The starting design was an 88-residue helical minibinder, modelled against a DUF4258 domain-containing protein from Planctomycetota.

Target sequence: MPFYRYQWTRESEVHLAENGVTPEDFEEVVGDPDWVQSSRTTGRPIAFGATTTGKYLACVYELLDEVTVLPITAYEPDEG

Starting binder: SEEEKERRLRLLRKHFIRLLERAQRESGAYMPNAGEAFTKLMALLESGASLEEALRRTAEYARELFEGDEEGRRRAMEIIEAAVREAQ

Computed backbone of the complex, before any changes:
Amino acid sequence: MPFYRYQWTRESEVHLAENGVTPEDFEEVVGDPDWVQSSRTTGRPIAFGATTTGKYLACVYELLDEVTVLPITAYEPDEG
Amino acid sequence: SEEEKERRLRLLRKHFIRLLERAQRESGAYMPNAGEAFTKLMALLESGASLEEALRRTAEYARELFEGDEEGRRRAMEIIEAAVREAQ
Repeated sequence: MPFYRYQWTRESEVHLAENGVTPEDFEEVVGDPDWVQSSRTTGRPIAFGATTTGKYLACVYELLDEVTVLPITAYEPDEG
Repeated sequence: SEEEKERRLRLLRKHFIRLLERAQRESGAYMPNAGEAFTKLMALLESGASLEEALRRTAEYARELFEGDEEGRRRAMEIIEAAVREAQ
């Protein structure tokens, strides 16, 4: 299992911050998810998992190559 | 128990991921050999080595892995040891 490299931009950091998600929260989930699914609309992977800060997140990303993650968005999913 | 061991190892990995990414962001460098050294530590712990033995053998492995890059080796071991402390 590779340890990813993340291509954060100012725009993506600001976008996630609007949802209450820090880069560290995102990386905890994407780097060690409970499970991953594909978006029906875009095909992008969505990683689901808990953070050590007490959040449960859905993190949407693209793999630019085998080790490089492009963060797209993240949010707290609805309760089951 | 086996479940508690797995939970603690997963917690260790989460702390390492967080600390590694912080270090990569602060330095502007990708640090794949730090990840490689951590993978060695995890394999040793999963095989039943004590934490002290696993850390010692990981440090020895890192000397070979980082040959010619003493700063990188030191930084990687600092990240690994910090993750271990946070997971305890």

All structures and outcomes here came from computation, and no affinity was measured.

The binder lay against the target mainly through helix 1. Its R10, R13 and K14 formed salt bridges with target D32, while its E21 and R25 sat beside target E27. Binder F16, I17 and L20 gathered around target F3, joined by F38 from helix 2. From the loop between these helices, Y30 reached target F3, R5 and V67. Each step below was judged against the template, meaning the best design up to that point.

When E21R/R22E was introduced, the predicted verdict for binding was impairment. Binder E21 had rested against target Y6 and E27, whereas R22 had no stable partner. An arginine near E27 might seem attractive, but the variant could not be placed reliably on the target, so contacts offered no explanation. The template stayed as it was.

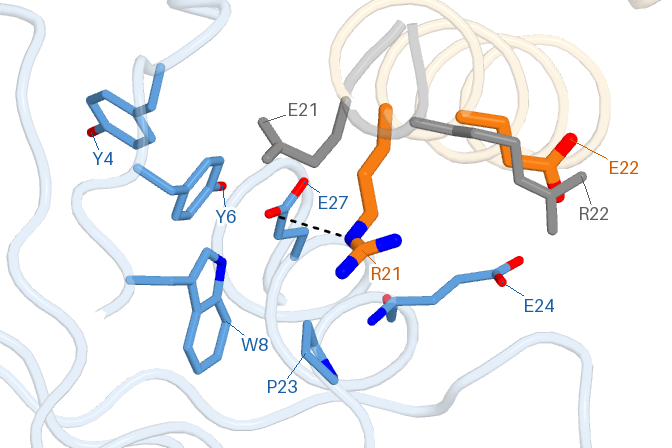
E21R/R22E near target Y6, E24 and E27, with old side chains in gray, new ones in orange and target residues in blue. These views use one predicted model apiece and draw its polar contacts as dashes; a bond that most other predictions lack is treated as absent in the text.

Y30S seemed to hurt predicted binding severely. The binder's tyrosine had lain against target R5 and V67 and hydrogen-bonded to the backbone of F3. With serine, no dependable binding arrangement emerged. Serine keeps a hydroxyl but has neither the reach nor the surface of a ring, which suggested that this loop position needed bulk. The edit was dropped.

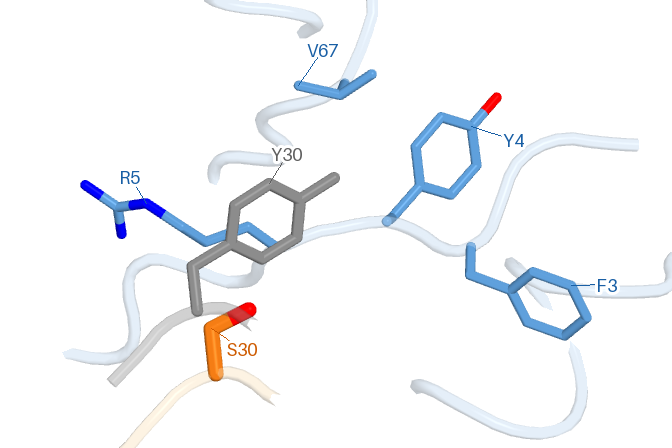
Y30S in the binder's loop, beside target F3, R5 and V67.

The E21N mutant looked like a large improvement in the predictions. Asparagine kept the packing against target Y6 and E27, but no longer held a negative charge next to that glutamate. Relief of this repulsion by a compact, neutral side chain was the likely benefit. Elsewhere, binder I17 gained contact with target D32, and binder R10 lost a hydrogen bond to the backbone of target P33. E21N entered the template.

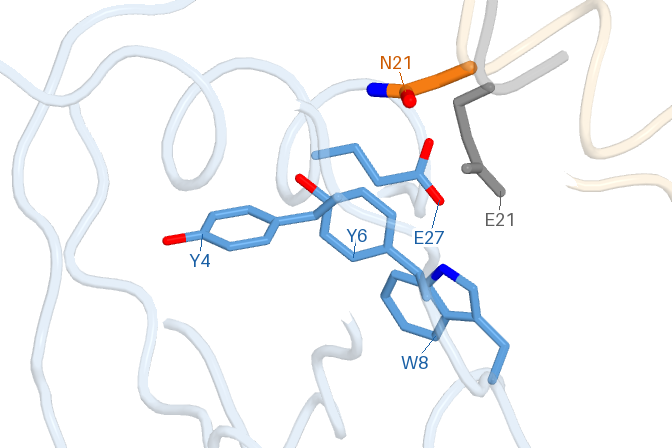
E21N with target Y4, Y6, W8 and E27.

R10T/Y30F favored binding in the model, and both edits were carried forward. Binder T10 gave up the arginine's salt bridge to target D34 and only grazed D32. Binder F30 lost the hydrogen bond to the target backbone but packed against F3 and Y4 as well as R5 and V67. Binder R13 and I17 also picked up target M1, although I17 left F3 and a salt bridge between binder R22 and target E24 disappeared. The ring at position 30 plausibly mattered more than its hydroxyl, but neither edit could be credited alone.

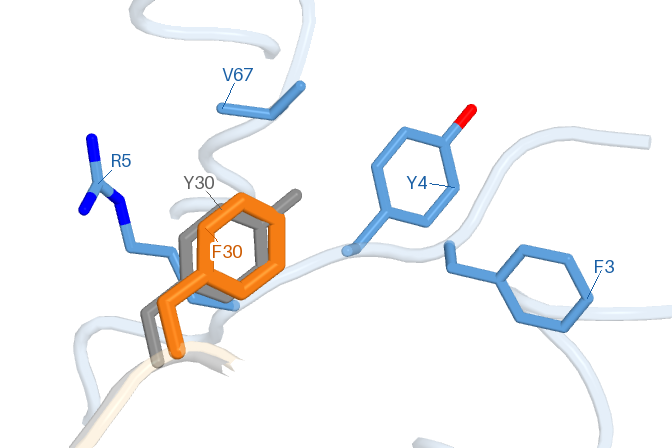
Y30F among target F3, Y4, R5 and V67.

With L11I/R25Y/G35H, the computed verdict was a large impairment. Binder R25 had formed salt bridges with target E24 and E27, and tyrosine replaced these with hydrogen bonds to W8 and E27. Binder I11 lost a faint contact with target T52, while H35 bonded to the backbone of target M1 and P2 and leaned on F3. Meanwhile binder F16 lost target F3, and binder Q24 and F30 lost their contacts with target Y4. The new hydrogen bonds apparently did not repay the lost charge pairing and packing, and the set was discarded.

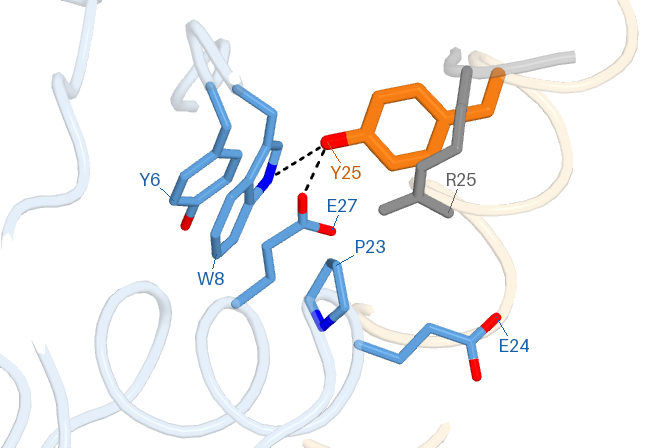
R25Y near target W8, E24 and E27.

L20M/Q24M seemed not to matter for predicted binding. Methionine at binder position 20 covered target F3 as leucine had, a conservative exchange between hydrophobic side chains. At position 24, it traded a hydrogen bond to the backbone of target Y4 for a glancing contact, hinting that this bond was dispensable. The template was retained.

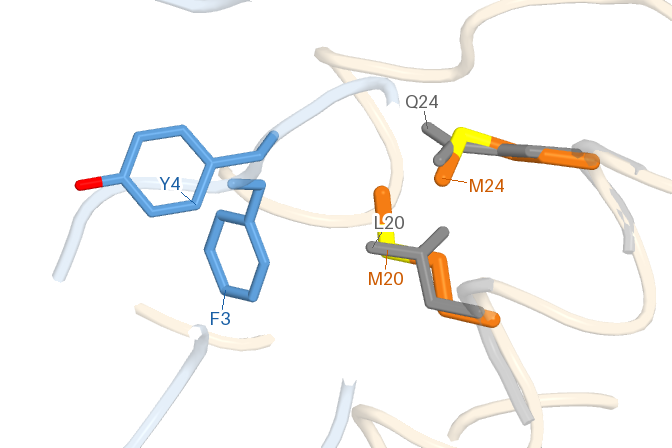
L20M/Q24M beside target F3 and Y4.

The M42L/F66Y/E78S mutant looked like an improvement in the model and became the template. Binder L42, on helix 2, just brushed target M1, where methionine had made no lasting contact. Positions 66 and 78, on helices 3 and 4, had no steady partner on the target before or after. The contacts did not explain this gain.

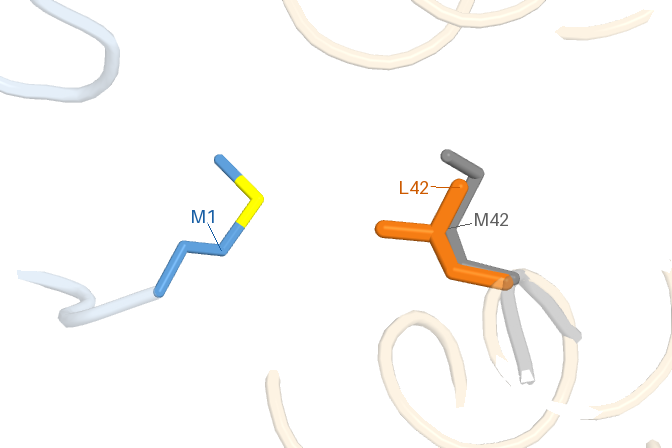
M42L and target M1.

E6R/T10R/R57E disfavored predicted binding and was not kept. The restored binder R10 formed salt bridges with target D32 and D34 and a hydrogen bond to the D32 backbone, while positions 6 and 57 stayed out of regular contact. These favorable-looking interactions did not account for the decline, and the other edits may have acted indirectly. Extra salt bridges were no guarantee of a better design.

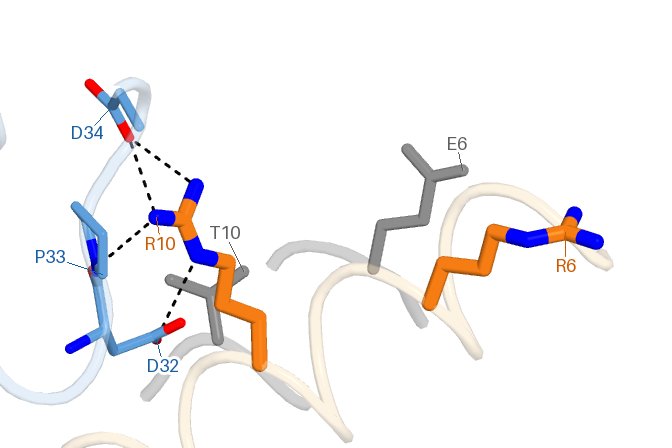
T10R and E6R, shown with target D32, P33 and D34.

Once R13E was introduced, the prediction was severe impairment. Binder R13 had paired with target D32; glutamate still touched target M1 but set one negative charge against another. The neighbors suffered too, as binder K14 lost its packing on target E28 and its bond to the D32 backbone, and I17 lost D32. This single edit, which was rejected, suggested that charge complementarity here steadied a whole stretch of helix 1.

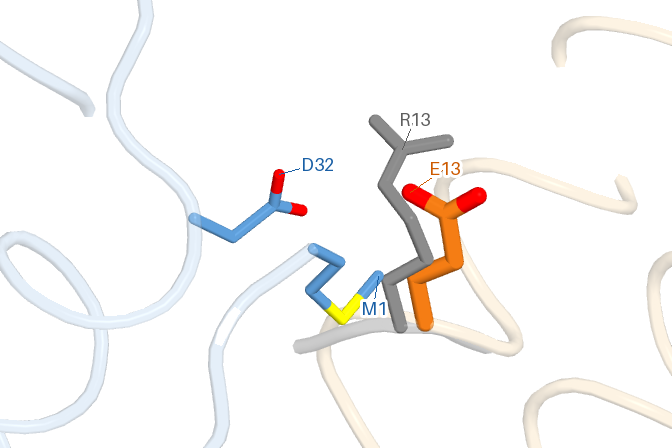
R13E next to target M1 and D32.

F16E/I17Q appeared to do great harm to modelled binding. Binder F16 had packed against target F3, and glutamate found no stable partner. Glutamine at position 17 kept target G31 but lost M1 and D32, and binder K14 lost its hydrogen bonds to the backbone of target D32 and A50. Polar groups are costly to shield from water, so they probably suited this close-packed patch poorly. Neither edit was kept.

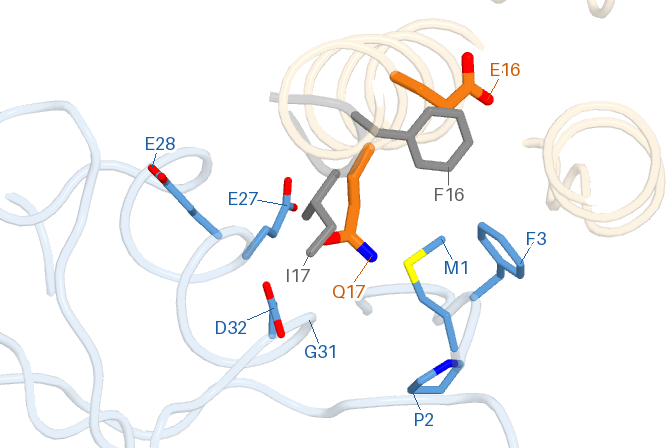
F16E/I17Q with target M1, F3, G31 and D32.

The K14Y mutant looked like a major setback in the predictions and was set aside. The binder's lysine had lain along target E28 and T52, formed a salt bridge with D32, and hydrogen-bonded to the backbone of D32 and A50. The tyrosine variant had no trustworthy placement. A slender chain ending in a positive charge can satisfy several oxygens at once, which a bulky neutral ring presumably could not.

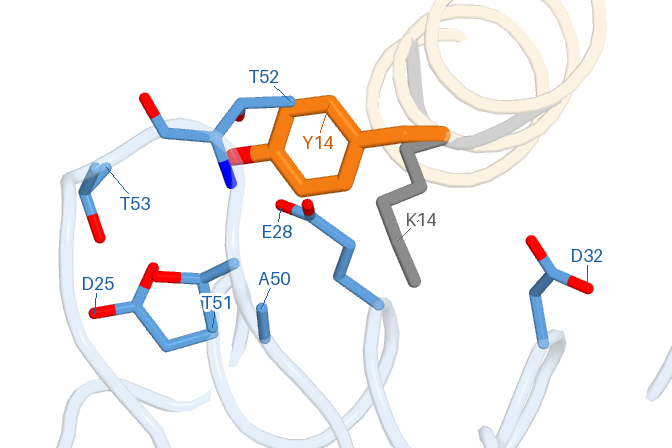
K14Y laid onto the template's pose, among target E28, D32, A50 and T52.

S1N/E2R/L20V had a neutral influence on predicted binding, leaving the template unchanged. The first two binder positions did not engage the target, and V20 still reached target F3. Contacts shifted nearby: binder Q24 met F3, binder F38 moved from F3 to target M1, and binder F30 lost target Y4. Together with the earlier methionine, this suggested that position 20 accepted hydrophobic side chains of varied size.

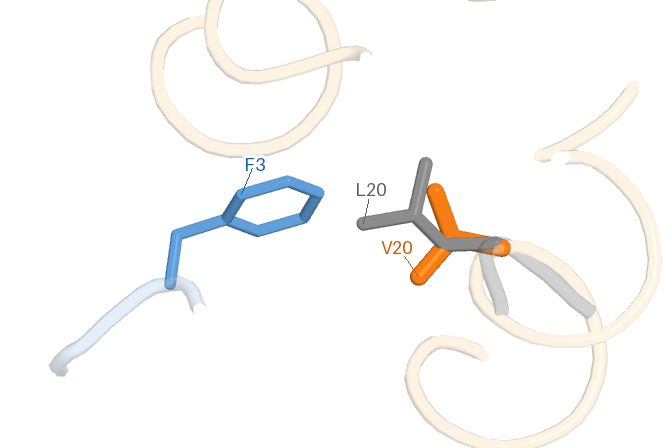
L20V beside target F3.

For N21Y, the computed verdict was impairment, so asparagine stayed. In this template, binder N21 packed against target Y6 and E27 and also hydrogen-bonded to E27. Tyrosine lost that bond but added packing and a backbone hydrogen bond at target Y4. Farther away, binder K14 lost both its salt bridge and its hydrogen bond to target D32, and binder F38 lost target F3. The larger ring may have won its local contacts by shifting the binder off more valuable ones.

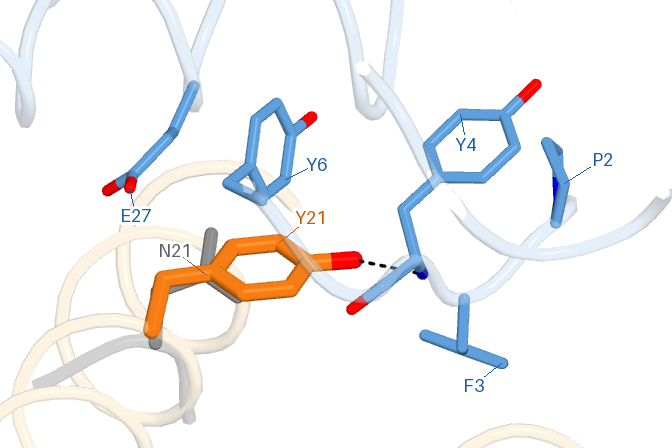
N21Y with target F3, Y4, Y6 and E27.

L11Y/H15L/N21K seemed to hurt predicted binding badly and was discarded. Binder H15 had rested on target T52, which L11 touched only lightly, and N21 had bonded to target E27. The model could not settle the variant on the target, so the blame could not be divided. Still, both designs with a positive residue at position 21 had fared poorly despite the nearby glutamate, each alongside other edits.

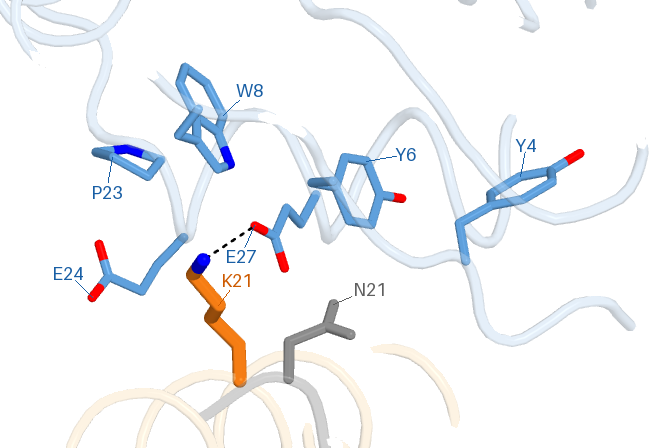
N21K near target Y6, E24 and E27.

The K14N/H15T/G35W mutant looked far worse in the model and was not adopted. It removed the binder lysine that engaged target D32, changed the histidine against target T52, and put a large ring where glycine had scarcely met target F3. No reliable complex was obtained. Given K14Y, loss of the lysine was a reasonable suspect, though crowding by tryptophan could have contributed.

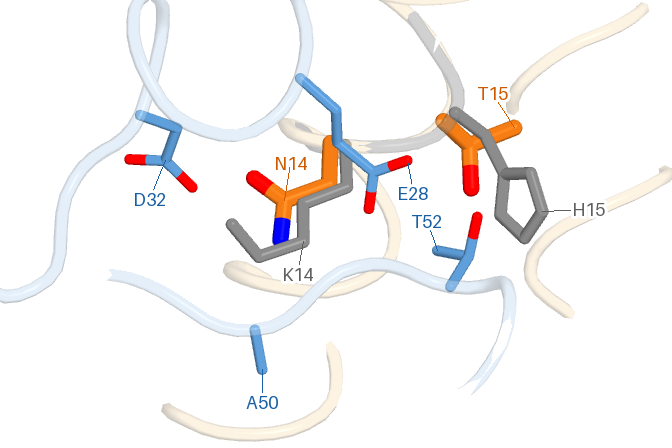
K14N and H15T laid onto the template's pose, with target E28, D32, A50 and T52.

F16M, within the binding helix, was neutral for predicted binding and did not replace the template. Methionine preserved the packing against target F3, while binder L42 gained contact with target M1 and binder Q24 lost its bond to target Y4. Position 16 therefore appeared to need hydrophobic surface more than an aromatic ring as such.

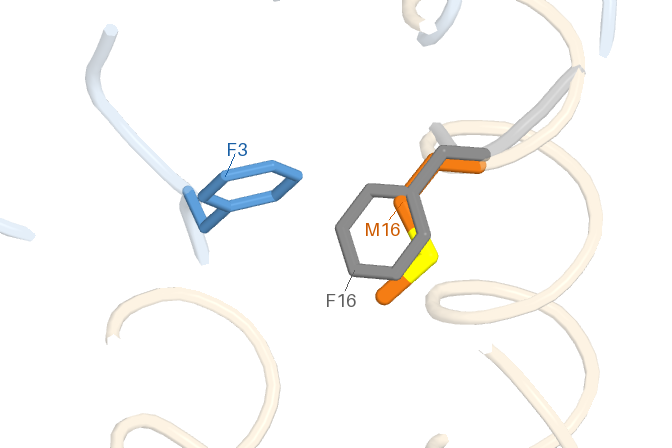
F16M against target F3.

When R18N/F30I was introduced, binding was predicted to suffer, and the pair was dropped. Binder N18 still lay against target E24 and E28, but a hydrogen bond to E28 replaced the arginine's salt bridges with D25 and E28. Binder I30 only skimmed target R5, where phenylalanine had covered F3, Y4, R5 and V67. New contacts from binder K14 and I17 to target E28 and E27, respectively, evidently did not compensate, and either edit could have caused the decline.

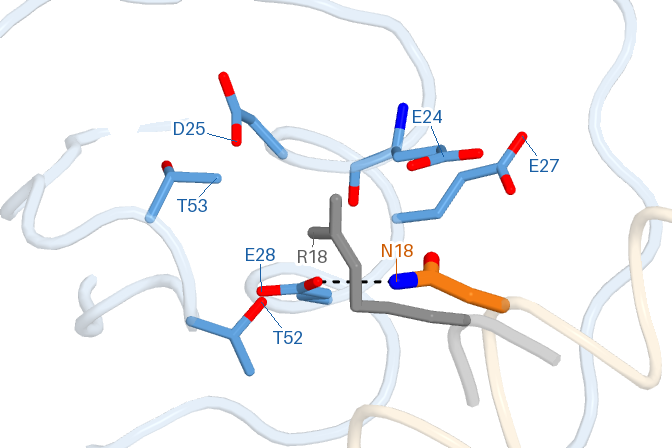
R18N among target E24, D25, E28 and T52.

R22K/F30I seemed to hurt modelled binding greatly and was also dropped. Neither arginine nor lysine at binder position 22 held a steady target contact, while I30 again kept only a trace of contact with target R5. As in the previous step, binder Q24 lost its bond to target Y4; here binder R18 gained one to target T52. F30I was never tested alone, but both results pointed to a branched aliphatic chain being a poor substitute for the broad, flat ring.

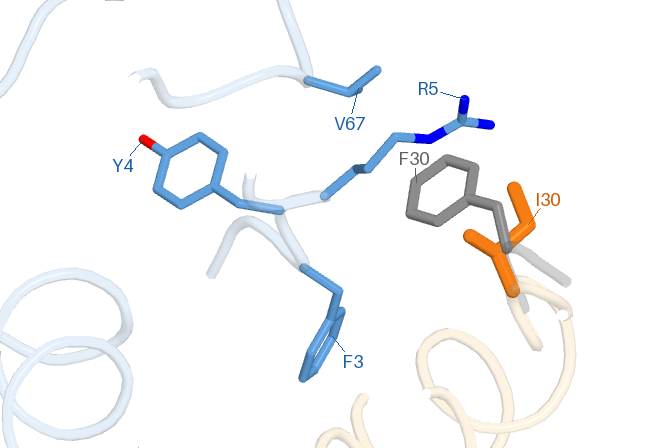
F30I with target F3, Y4, R5 and V67.

The best design overall was the template established by M42L/F66Y/E78S, carrying R10T/E21N/Y30F/M42L/F66Y/E78S in all. Its predicted binding was far better than that of the start, and its interface was modelled with confidence.

Final binder: SEEEKERRLTLLRKHFIRLLNRAQRESGAFMPNAGEAFTKLLALLESGASLEEALRRTAEYARELYEGDEEGRRRAMSIIEAAVREAQ

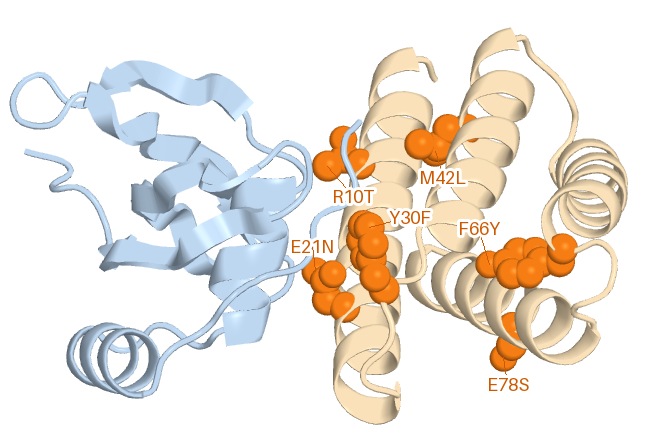
The whole final complex, with the target in pale blue, the binder in pale orange and side chains that differ from the start as orange spheres.

For this target, the predictions favored a helix that met the acidic surface with well-placed positive charges: binder R13 and K14 at target D32, R18 at D25 and E28, and R25 at E27. Single edits supported R13 and K14 most directly, whereas R18 and R25 were changed only in combinations. Binder position 21, beside target Y6 and E27, did best with a small, neutral, polar asparagine. Around target F3 and M1, the predictions favored hydrophobic side chains at binder positions 16, 17 and 20, supported by F38, with some latitude at 16 and 20. They also favored an aromatic ring at loop position 30, spread across target F3, Y4, R5 and V67.

The changes to avoid, by the same predictions, were acidic residues facing target D32 or E27, replacement of binder K14, polar residues at 16 and 17 together, bulky residues at 21, and loss of the ring at 30. Added hydrogen bonds did not appear to help when they came at the expense of these central contacts.